Mutating a nanobody against a ChsH2 OB-fold protein

The target is a ChsH2 C-terminal OB-fold domain-containing protein from Thermodesulfobacteriota.

Target sequence: MAEISDKDEVLFPELFNVDKEGRVRLVAGYSKESNNWTFPKYLADPVSFSDEVEERLLSPTGELHSFTVVRRSMPEFPVPYALALVDFPEGVRVMAQVETNDPEGLKIGQRMGVTVGTVKKSKDGKDVKSYKFVPVNN

Starting nanobody, numbered sequentially along the chain: EVQLQASGGGLVQPGGSLRLSCAASGIFIIFYDMSWYRQAPGKQREVVATITRSGGTSYQDSVEGRFTISRDMAKNTVYLQMNSLKPEDTAVYFCNARNKFDDRDDYWGQGTQVTVSS

Computed backbone of the complex, before any changes:
Amino acid sequence: MAEISDKDEVLFPELFNVDKEGRVRLVAGYSKESNNWTFPKYLADPVSFSDEVEERLLSPTGELHSFTVVRRSMPEFPVPYALALVDFPEGVRVMAQVETNDPEGLKIGQRMGVTVGTVKKSKDGKDVKSYKFVPVNN
Amino acid sequence: EVQLQASGGGLVQPGGSLRLSCAASGIFIIFYDMSWYRQAPGKQREVVATITRSGGTSYQDSVEGRFTISRDMAKNTVYLQMNSLKPEDTAVYFCNARNKFDDRDDYWGQGTQVTVSS
């Protein structure tokens, strides 16, 4: 379950939603005119050029397309962490860190859900939270 | 436990100003559409102003130009600045938090009385 409180610093809060049960889903843009999805939501649909783009939730899971283990990064991003591309059924590919104790053990093609977790440290050394992927079948 | 604590109401003369505050605990308001509603005696509760999770604002026609909704993420608080108050603005004002993606995720504050009279 995702744990966010009113005291947490949150990065990209417009890109995900946490429901009453703590389930996390990504917020995408959807155009009814073209049936096209984007992540993030754009001001206009790049297929139809319509500005009638609405926010909708992506499917709760996607497929791991690729990942890398980041071992060198800016100081606010503690290393190592896995950075993954996940393909969602809606036809969008999303990048995020992976919440895992075993970054090297990720398998391409595995199912990935969405959660909230620490993605970096603030200037004060406090956790900054955002969406992350998590292996399904925990 | 989720709580929305509305405050800042009171008695004010026509043309005066008040600022309502709605302090939230148990939720992070950035995931919610935040609204102020009001209910005058004998009338149905009506939406006055909304600030969406993405930051867009909307207002009831009768208050547009006079009222301003805003939020402070660091204080987890939503505000309603009410200027040029009229007797018809007299009501109990309620704050509401609604998750647009989950109908069950909807919370109400207890309300604060605003009275505009000479």

All structures and effects on binding described here come from computer predictions of the interface, and none has been measured.

Trial 1. The binder's Phe101, in CDR3, packs against the target's strand residues Asn17, Val27, Glu55, Arg56 and Leu57. What does Phe101Arg do?

Prediction: The modelled interface deteriorates sharply, and no reliable pose emerges. Arginine probably suits this patch poorly, bringing a charge beside the target's hydrophobic Val27 and Leu57 and positive Arg56. The starting design remains the reference.

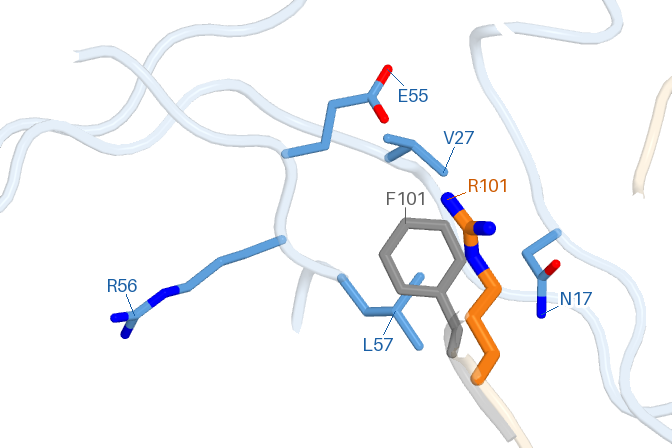
Phe101Arg, laid onto the earlier pose, near target Asn17, Val27 and Glu55 to Leu57, with the old side chain gray, the new one orange and target residues blue. These views use one predicted model apiece and draw its polar contacts as dashes; the text goes by what most predictions agree on, which may be fewer bonds.

Trial 2. Next to Phe101, the binder's Asp102 touches target Asp19 and hydrogen-bonds to the Lys20 backbone, close to the like charges of Asp19 and Glu21. How do Phe101Thr and Asp102Val fare together?

Prediction: The pair ranks far worse and cannot be confidently placed. Valine removes a potentially repulsive charge, but it cannot hydrogen-bond through its side chain, and threonine covers much less surface than phenylalanine. Either could be responsible.

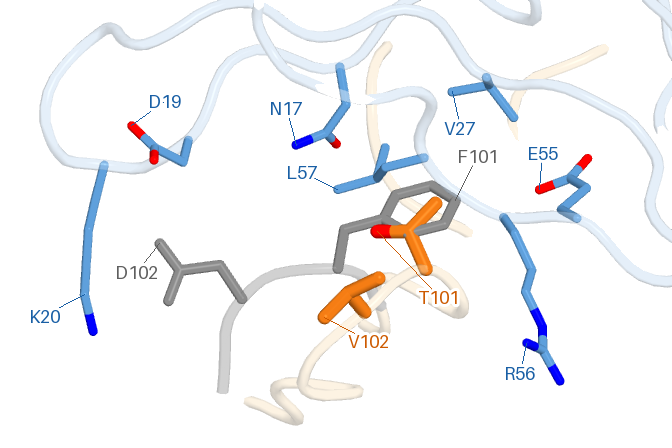
Phe101Thr and Asp102Val with target Asn17, Asp19, Lys20, Val27 and Leu57.

Trial 3. In CDR1, Phe31 rests on the target's Ile4, Pro13 and Phe16, while Tyr32 makes no consistent contact. What follows from Phe31Met with Tyr32Arg?

Prediction: The modelled interface improves, and this becomes the reference. Met31 keeps the same partners, Arg32 finds no lasting one, and the binder's Arg53 gains a hydrogen bond to the target's Glu14 backbone. Flexible methionine may fit the hydrophobic patch better, or arginine may complement the acidic surface from a distance; their contributions cannot be separated.

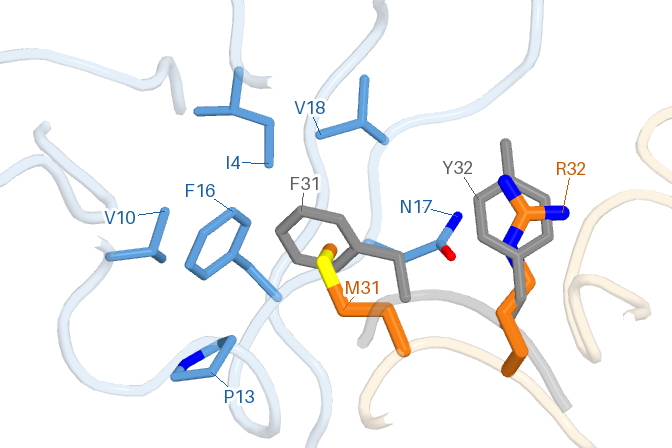
Phe31Met and Tyr32Arg with target Ile4, Pro13 and Phe16.

Trial 4. Arg53, in CDR2, hydrogen-bonds to the target's Glu14 backbone and forms a salt bridge with Glu55. What if Arg53Lys is combined with Asp102Ile, at the CDR3 contact with target Asp19 and Lys20?

Prediction: The variant scores far below the reference, with no dependable pose. Lysine keeps the charge but lacks arginine's broad, hydrogen-bonding guanidinium group, while isoleucine puts a nonpolar side chain against a charged surface. Both are plausible causes.

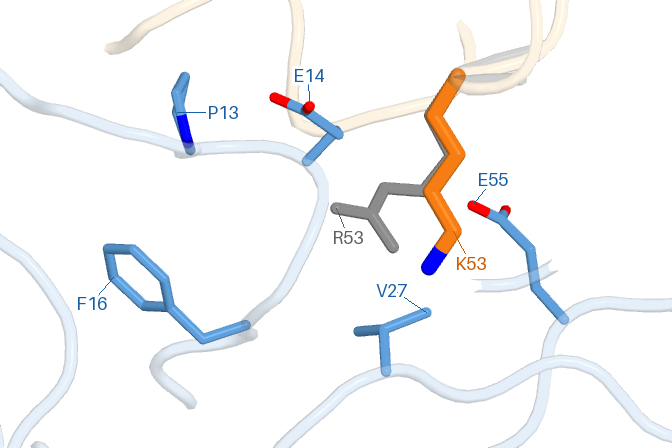
Arg53Lys, laid onto the earlier pose, near target Pro13, Glu14, Phe16 and Glu55.

Trial 5. Asp105, in CDR3, lies against the target's loop residue Lys20. Does Asp105Glu change anything?

Prediction: The ranking holds about level, so the reference stays. Glu105 still touches Lys20. The binder's Arg104 gains packing on Lys20 and Met31 on target Asn17, and Asp102 eases away from the neighbouring acids, but Asn99 loses its hydrogen bond to the target's Val18 backbone. These shifts may cancel out.

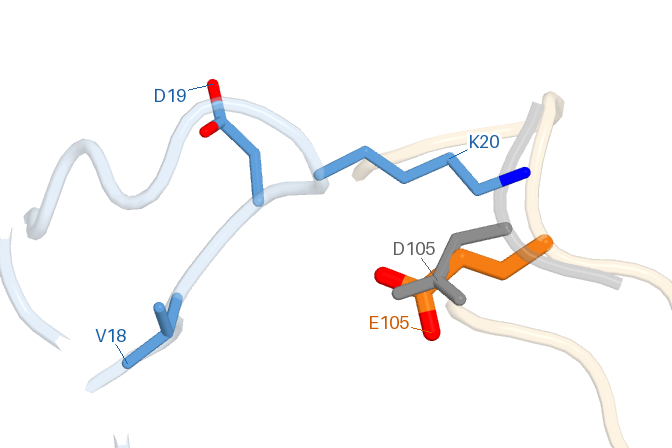
Asp105Glu with target Val18, Asp19 and Lys20.

Trial 6. Ser54, in CDR2, only grazes target Glu55, which Phe101 also contacts. What is the effect of Ser54Thr with Phe101Tyr?

Prediction: Predicted affinity falls steeply, and the pose becomes uncertain. The mutations add just a methyl and a hydroxyl group, so this region may have little spare room, though the pair does not reveal which addition matters.

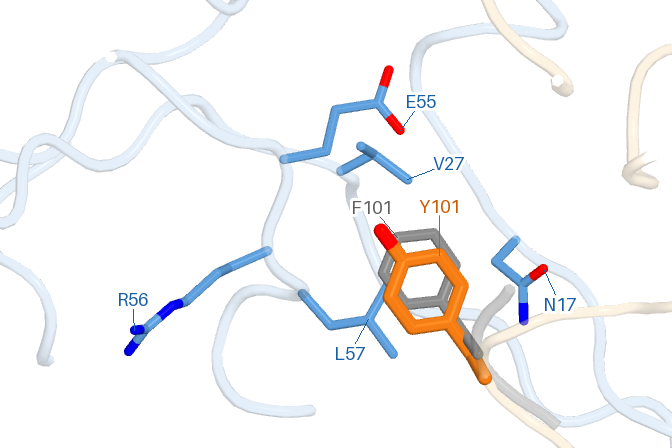
Phe101Tyr with target Asn17, Val27 and Glu55 to Leu57.

Trial 7. With Ser54 left in place, how does Phe101Tyr alone perform on the target's Asn17, Val27 and Glu55 to Leu57 patch?

Prediction: It ranks worse than the reference. Tyr101 retains Asn17, Val27 and Leu57 but loses Glu55 and Arg56, suggesting that the hydroxyl displaces the ring. The drop is smaller than in trial 6, so Ser54Thr probably added to the cost there.

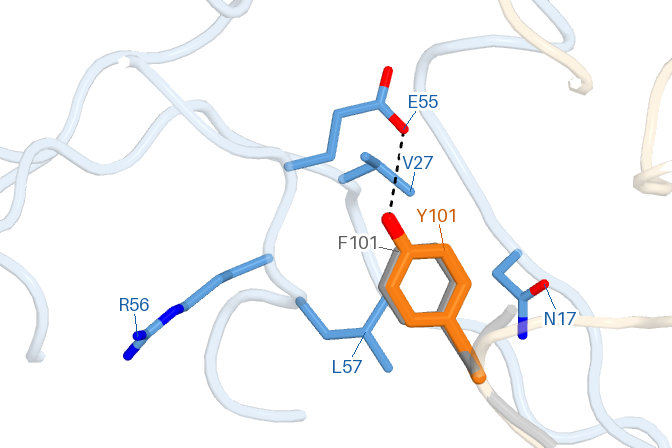
Phe101Tyr alone with target Asn17, Val27 and Glu55 to Leu57.

Trial 8. Phe28, in CDR1, sits against Ser5, Asp6 and Val10 near the target's N-terminus. What happens with Phe28Leu?

Prediction: Predicted affinity rises, and Leu28 joins the reference. It keeps Asp6 and Val10 and, in this model, trades Ser5 for Ile4. A compact hydrophobic side chain seems to fit between target Ile4 and Val10 better than a ring. Farther away, the binder's Asp102 no longer sits close to target Glu21.

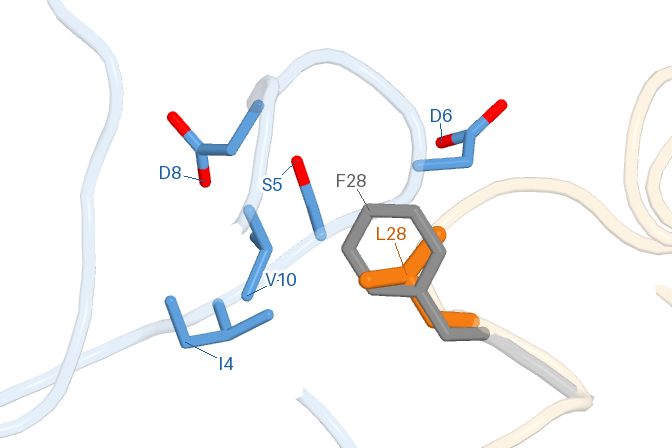
Phe28Leu with target Ile4, Ser5, Asp6 and Val10.

Trial 9. Lys100, in CDR3, forms a salt bridge with target Glu55. How does Lys100Arg compare?

Prediction: The two score about the same, and lysine is retained. Arg100 makes the same salt bridge, so the positive charge probably matters more than the shape of the group carrying it.

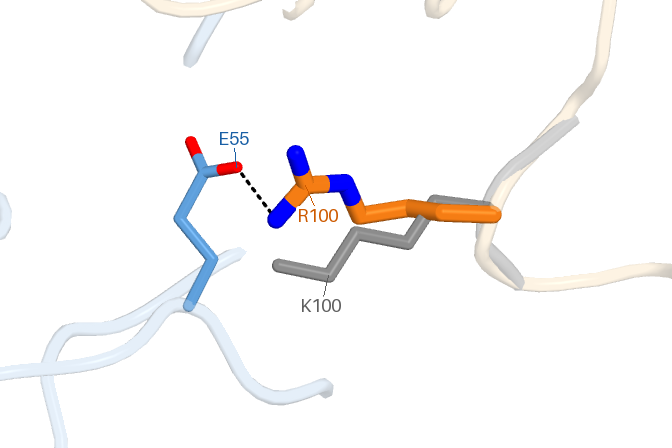
Lys100Arg with target Glu55.

Trial 10. Asn99, in CDR3, hydrogen-bonds to target Asn17 and the Val18 backbone, and Asp102 to the Lys20 backbone. What comes of Asn99Val with Asp102Phe?

Prediction: A large drop in ranking follows, with no trustworthy pose. Neither new side chain can hydrogen-bond, which likely leaves this polar stretch of the target without partners. The loss cannot be assigned to either mutation alone.

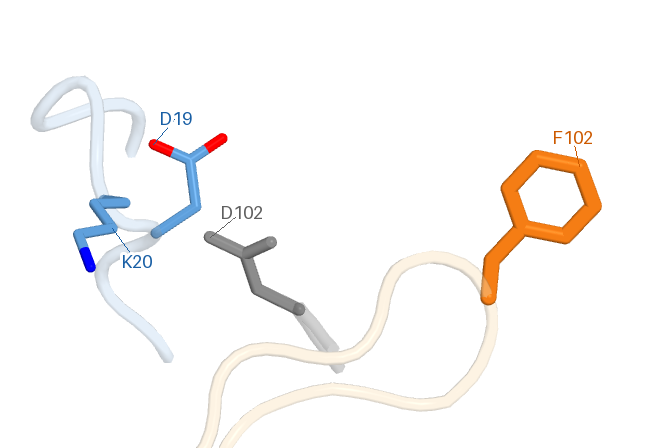
Asp102Phe, laid onto the earlier pose, near target Asp19 and Lys20.

Trial 11. Gly26, in CDR1, hydrogen-bonds through its backbone to target Asp6. What does Gly26His do there?

Prediction: The modelled interface is essentially unchanged, and glycine stays. His26 preserves the backbone bond and adds no contact, so its ring appears to be accommodated without contributing.

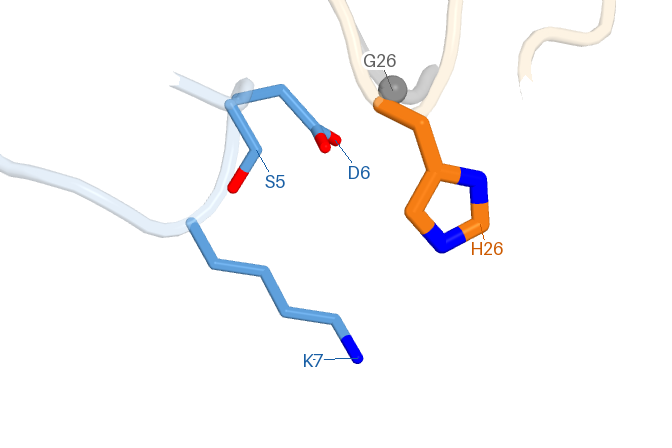
Gly26His with target Ser5, Asp6 and Lys7.

Trial 12. The binder's Leu28 packs on target Ile4, Asp6 and Val10. How does Leu28Gln fare?

Prediction: It scores below the reference. Gln28 touches Ile4, Ser5 and Asp6 and hydrogen-bonds to the backbones of Ser5 and Asp8, but loses Val10. The new bonds apparently do not repay the lost hydrophobic packing, perhaps because they merely replace bonds to water.

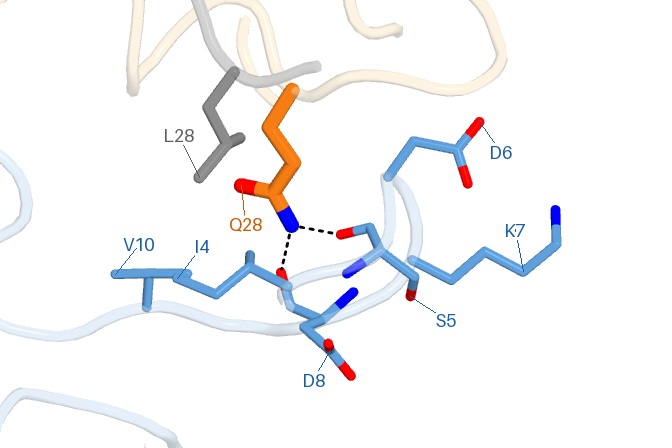
Leu28Gln with target Ile4 to Asp8 and Val10.

Trial 13. Asp105 still touches target Lys20, and the reference now carries Leu28. What does Asp105Glu do in this background?

Prediction: The modelled interface improves, and Glu105 is carried forward. It stays on Lys20, the binder's Arg104 again gains packing there, and Asn99 again loses its bond to the target's Val18 backbone. The longer acid may sit better against the lysine, but the contacts do not explain the difference from trial 5, so the benefit may be fragile.

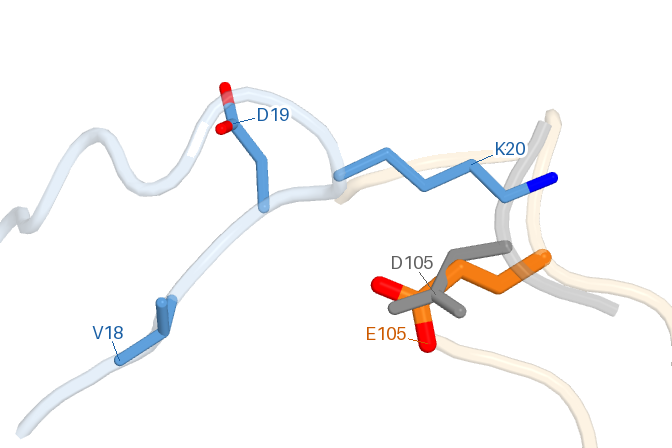
Asp105Glu with target Val18, Asp19 and Lys20.

Trial 14. The binder's Met31 packs on target Pro13 and Phe16. Arg53 now hydrogen-bonds to the backbones of Pro13, Glu14 and Phe16, besides pairing with Glu55. What about Met31Tyr with Arg53His?

Prediction: This pair ranks far worse. Tyr31 leaves Pro13, packs on Phe16 and Val18, and bonds to Asn17 through its backbone. His53 makes only a hydrogen bond to Glu55, and the binder's Gly26 lets go of target Asp6. Histidine is probably too short and too weakly charged to replace arginine, although tyrosine may share the blame.

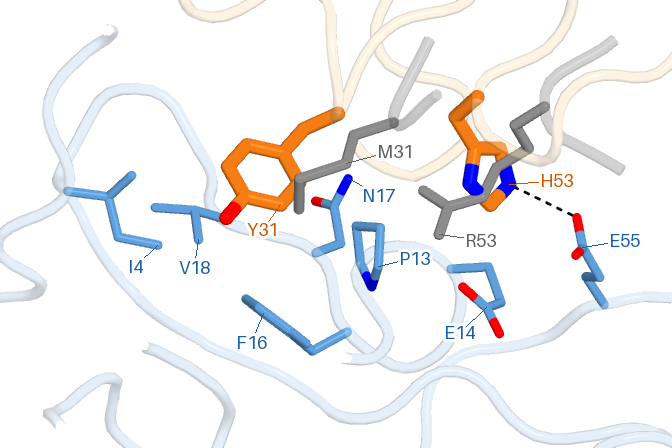
Met31Tyr and Arg53His with target Pro13, Glu14, Phe16, Val18 and Glu55.

Trial 15. Phe101 still spans the target's Asn17, Val27 and Glu55 to Leu57. What is the result of Phe101Pro?

Prediction: Predicted affinity falls a long way. Pro101 keeps the other partners but loses Asn17, and CDR1 shifts, with Gly26, Leu28 and Ile30 losing target Asp6, Val10 and Pro13, respectively. The small, rigid residue may reshape CDR3 and tilt the binder, outweighing the contacts gained elsewhere.

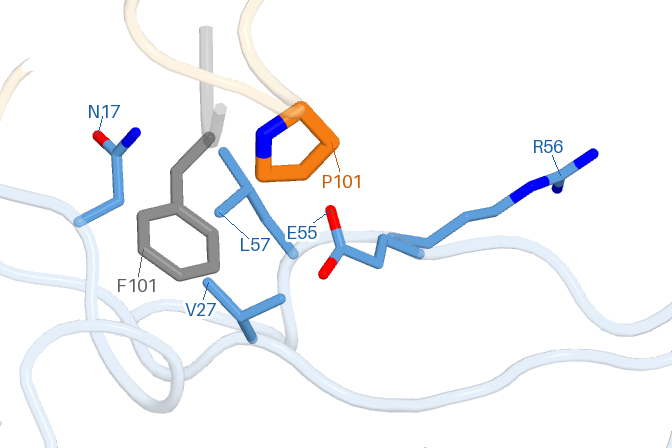
Phe101Pro, with the old binder laid onto the new pose, near target Asn17, Val27 and Glu55 to Leu57.

Trial 16. In the current reference, Leu28 contacts target Ile4, Ser5, Asp6 and Val10. How does Leu28Tyr compare?

Prediction: The modelled interface deteriorates markedly. Tyr28 touches only Ile4, and the binder's Arg53 loses its salt bridge with target Glu55, despite gaining a bond to Asn17. Tyrosine seems too bulky and polar for a site that prefers leucine to both phenylalanine and glutamine.

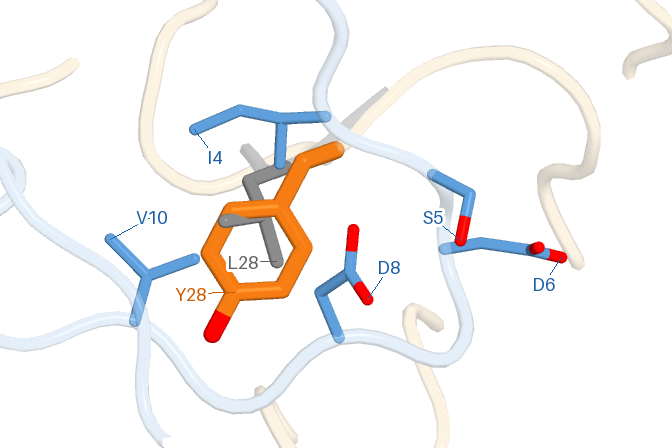
Leu28Tyr with target Ile4, Ser5, Asp6 and Val10.

Trial 17. The binder's Asp102 lies against target Asp19, despite their like charges, and hydrogen-bonds to the Lys20 backbone. What does Asp102Glu do?

Prediction: It ranks worse, and aspartate stays. Glu102 remains beside Asp19 but bonds to Asn17 instead of Lys20. The binder's Arg104 loses its packing on target Lys20 and its salt bridge with Glu21, and Arg53 loses its bond to the Phe16 backbone. The extra length probably pushes CDR3 out of position.

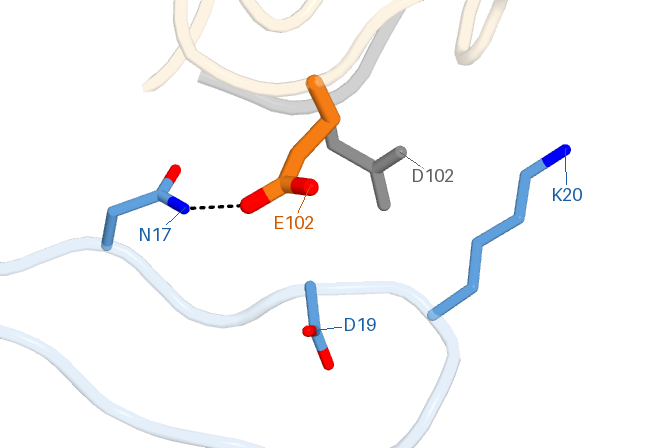
Asp102Glu with target Asn17, Asp19 and Lys20.

The best design is the reference from trial 13, carrying Phe28Leu, Phe31Met, Tyr32Arg and Asp105Glu. It ranks far better than the start and has a confidently predicted interface.

Final sequence: EVQLQASGGGLVQPGGSLRLSCAASGILIIMRDMSWYRQAPGKQREVVATITRSGGTSYQDSVEGRFTISRDMAKNTVYLQMNSLKPEDTAVYFCNARNKFDDREDYWGQGTQVTVSS

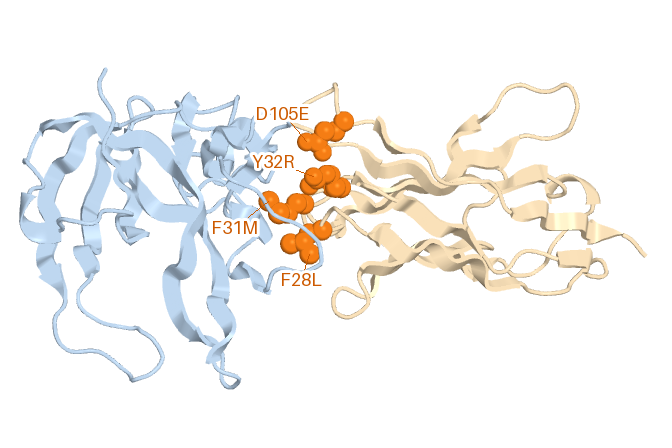
The final complex, with the target pale blue, the binder pale orange and side chains that differ from the start as orange spheres.

What does this target want from a binder? The predictions favor phenylalanine at 101, over the target's Val27 and Leu57, and leucine at 28, against Ile4 and Val10. Ile30 and Met31 cover the target's Pro13 and Phe16, though methionine's benefit appears only together with Arg32.

Among polar contacts, they favor Arg53 spanning the target's backbone around Glu14 and the Glu55 side chain, with lysine or arginine at 100 also pairing with Glu55. Along the target's Asn17 to Glu21 stretch, they support keeping Asn99, the short Asp102 and Arg104, with a tentative preference for glutamate at 105. The evidence for Arg53 and Asn99 comes from contacts and paired mutations, and Ile30 and Arg104 rest on contacts alone.

The predictions argue against replacing Phe101, even with tyrosine, putting a ring or a polar side chain at 28, and lengthening Asp102. Every pair with a hydrophobic residue at 102 also ranks far worse, so the nearby like charge is not reason enough to remove that aspartate.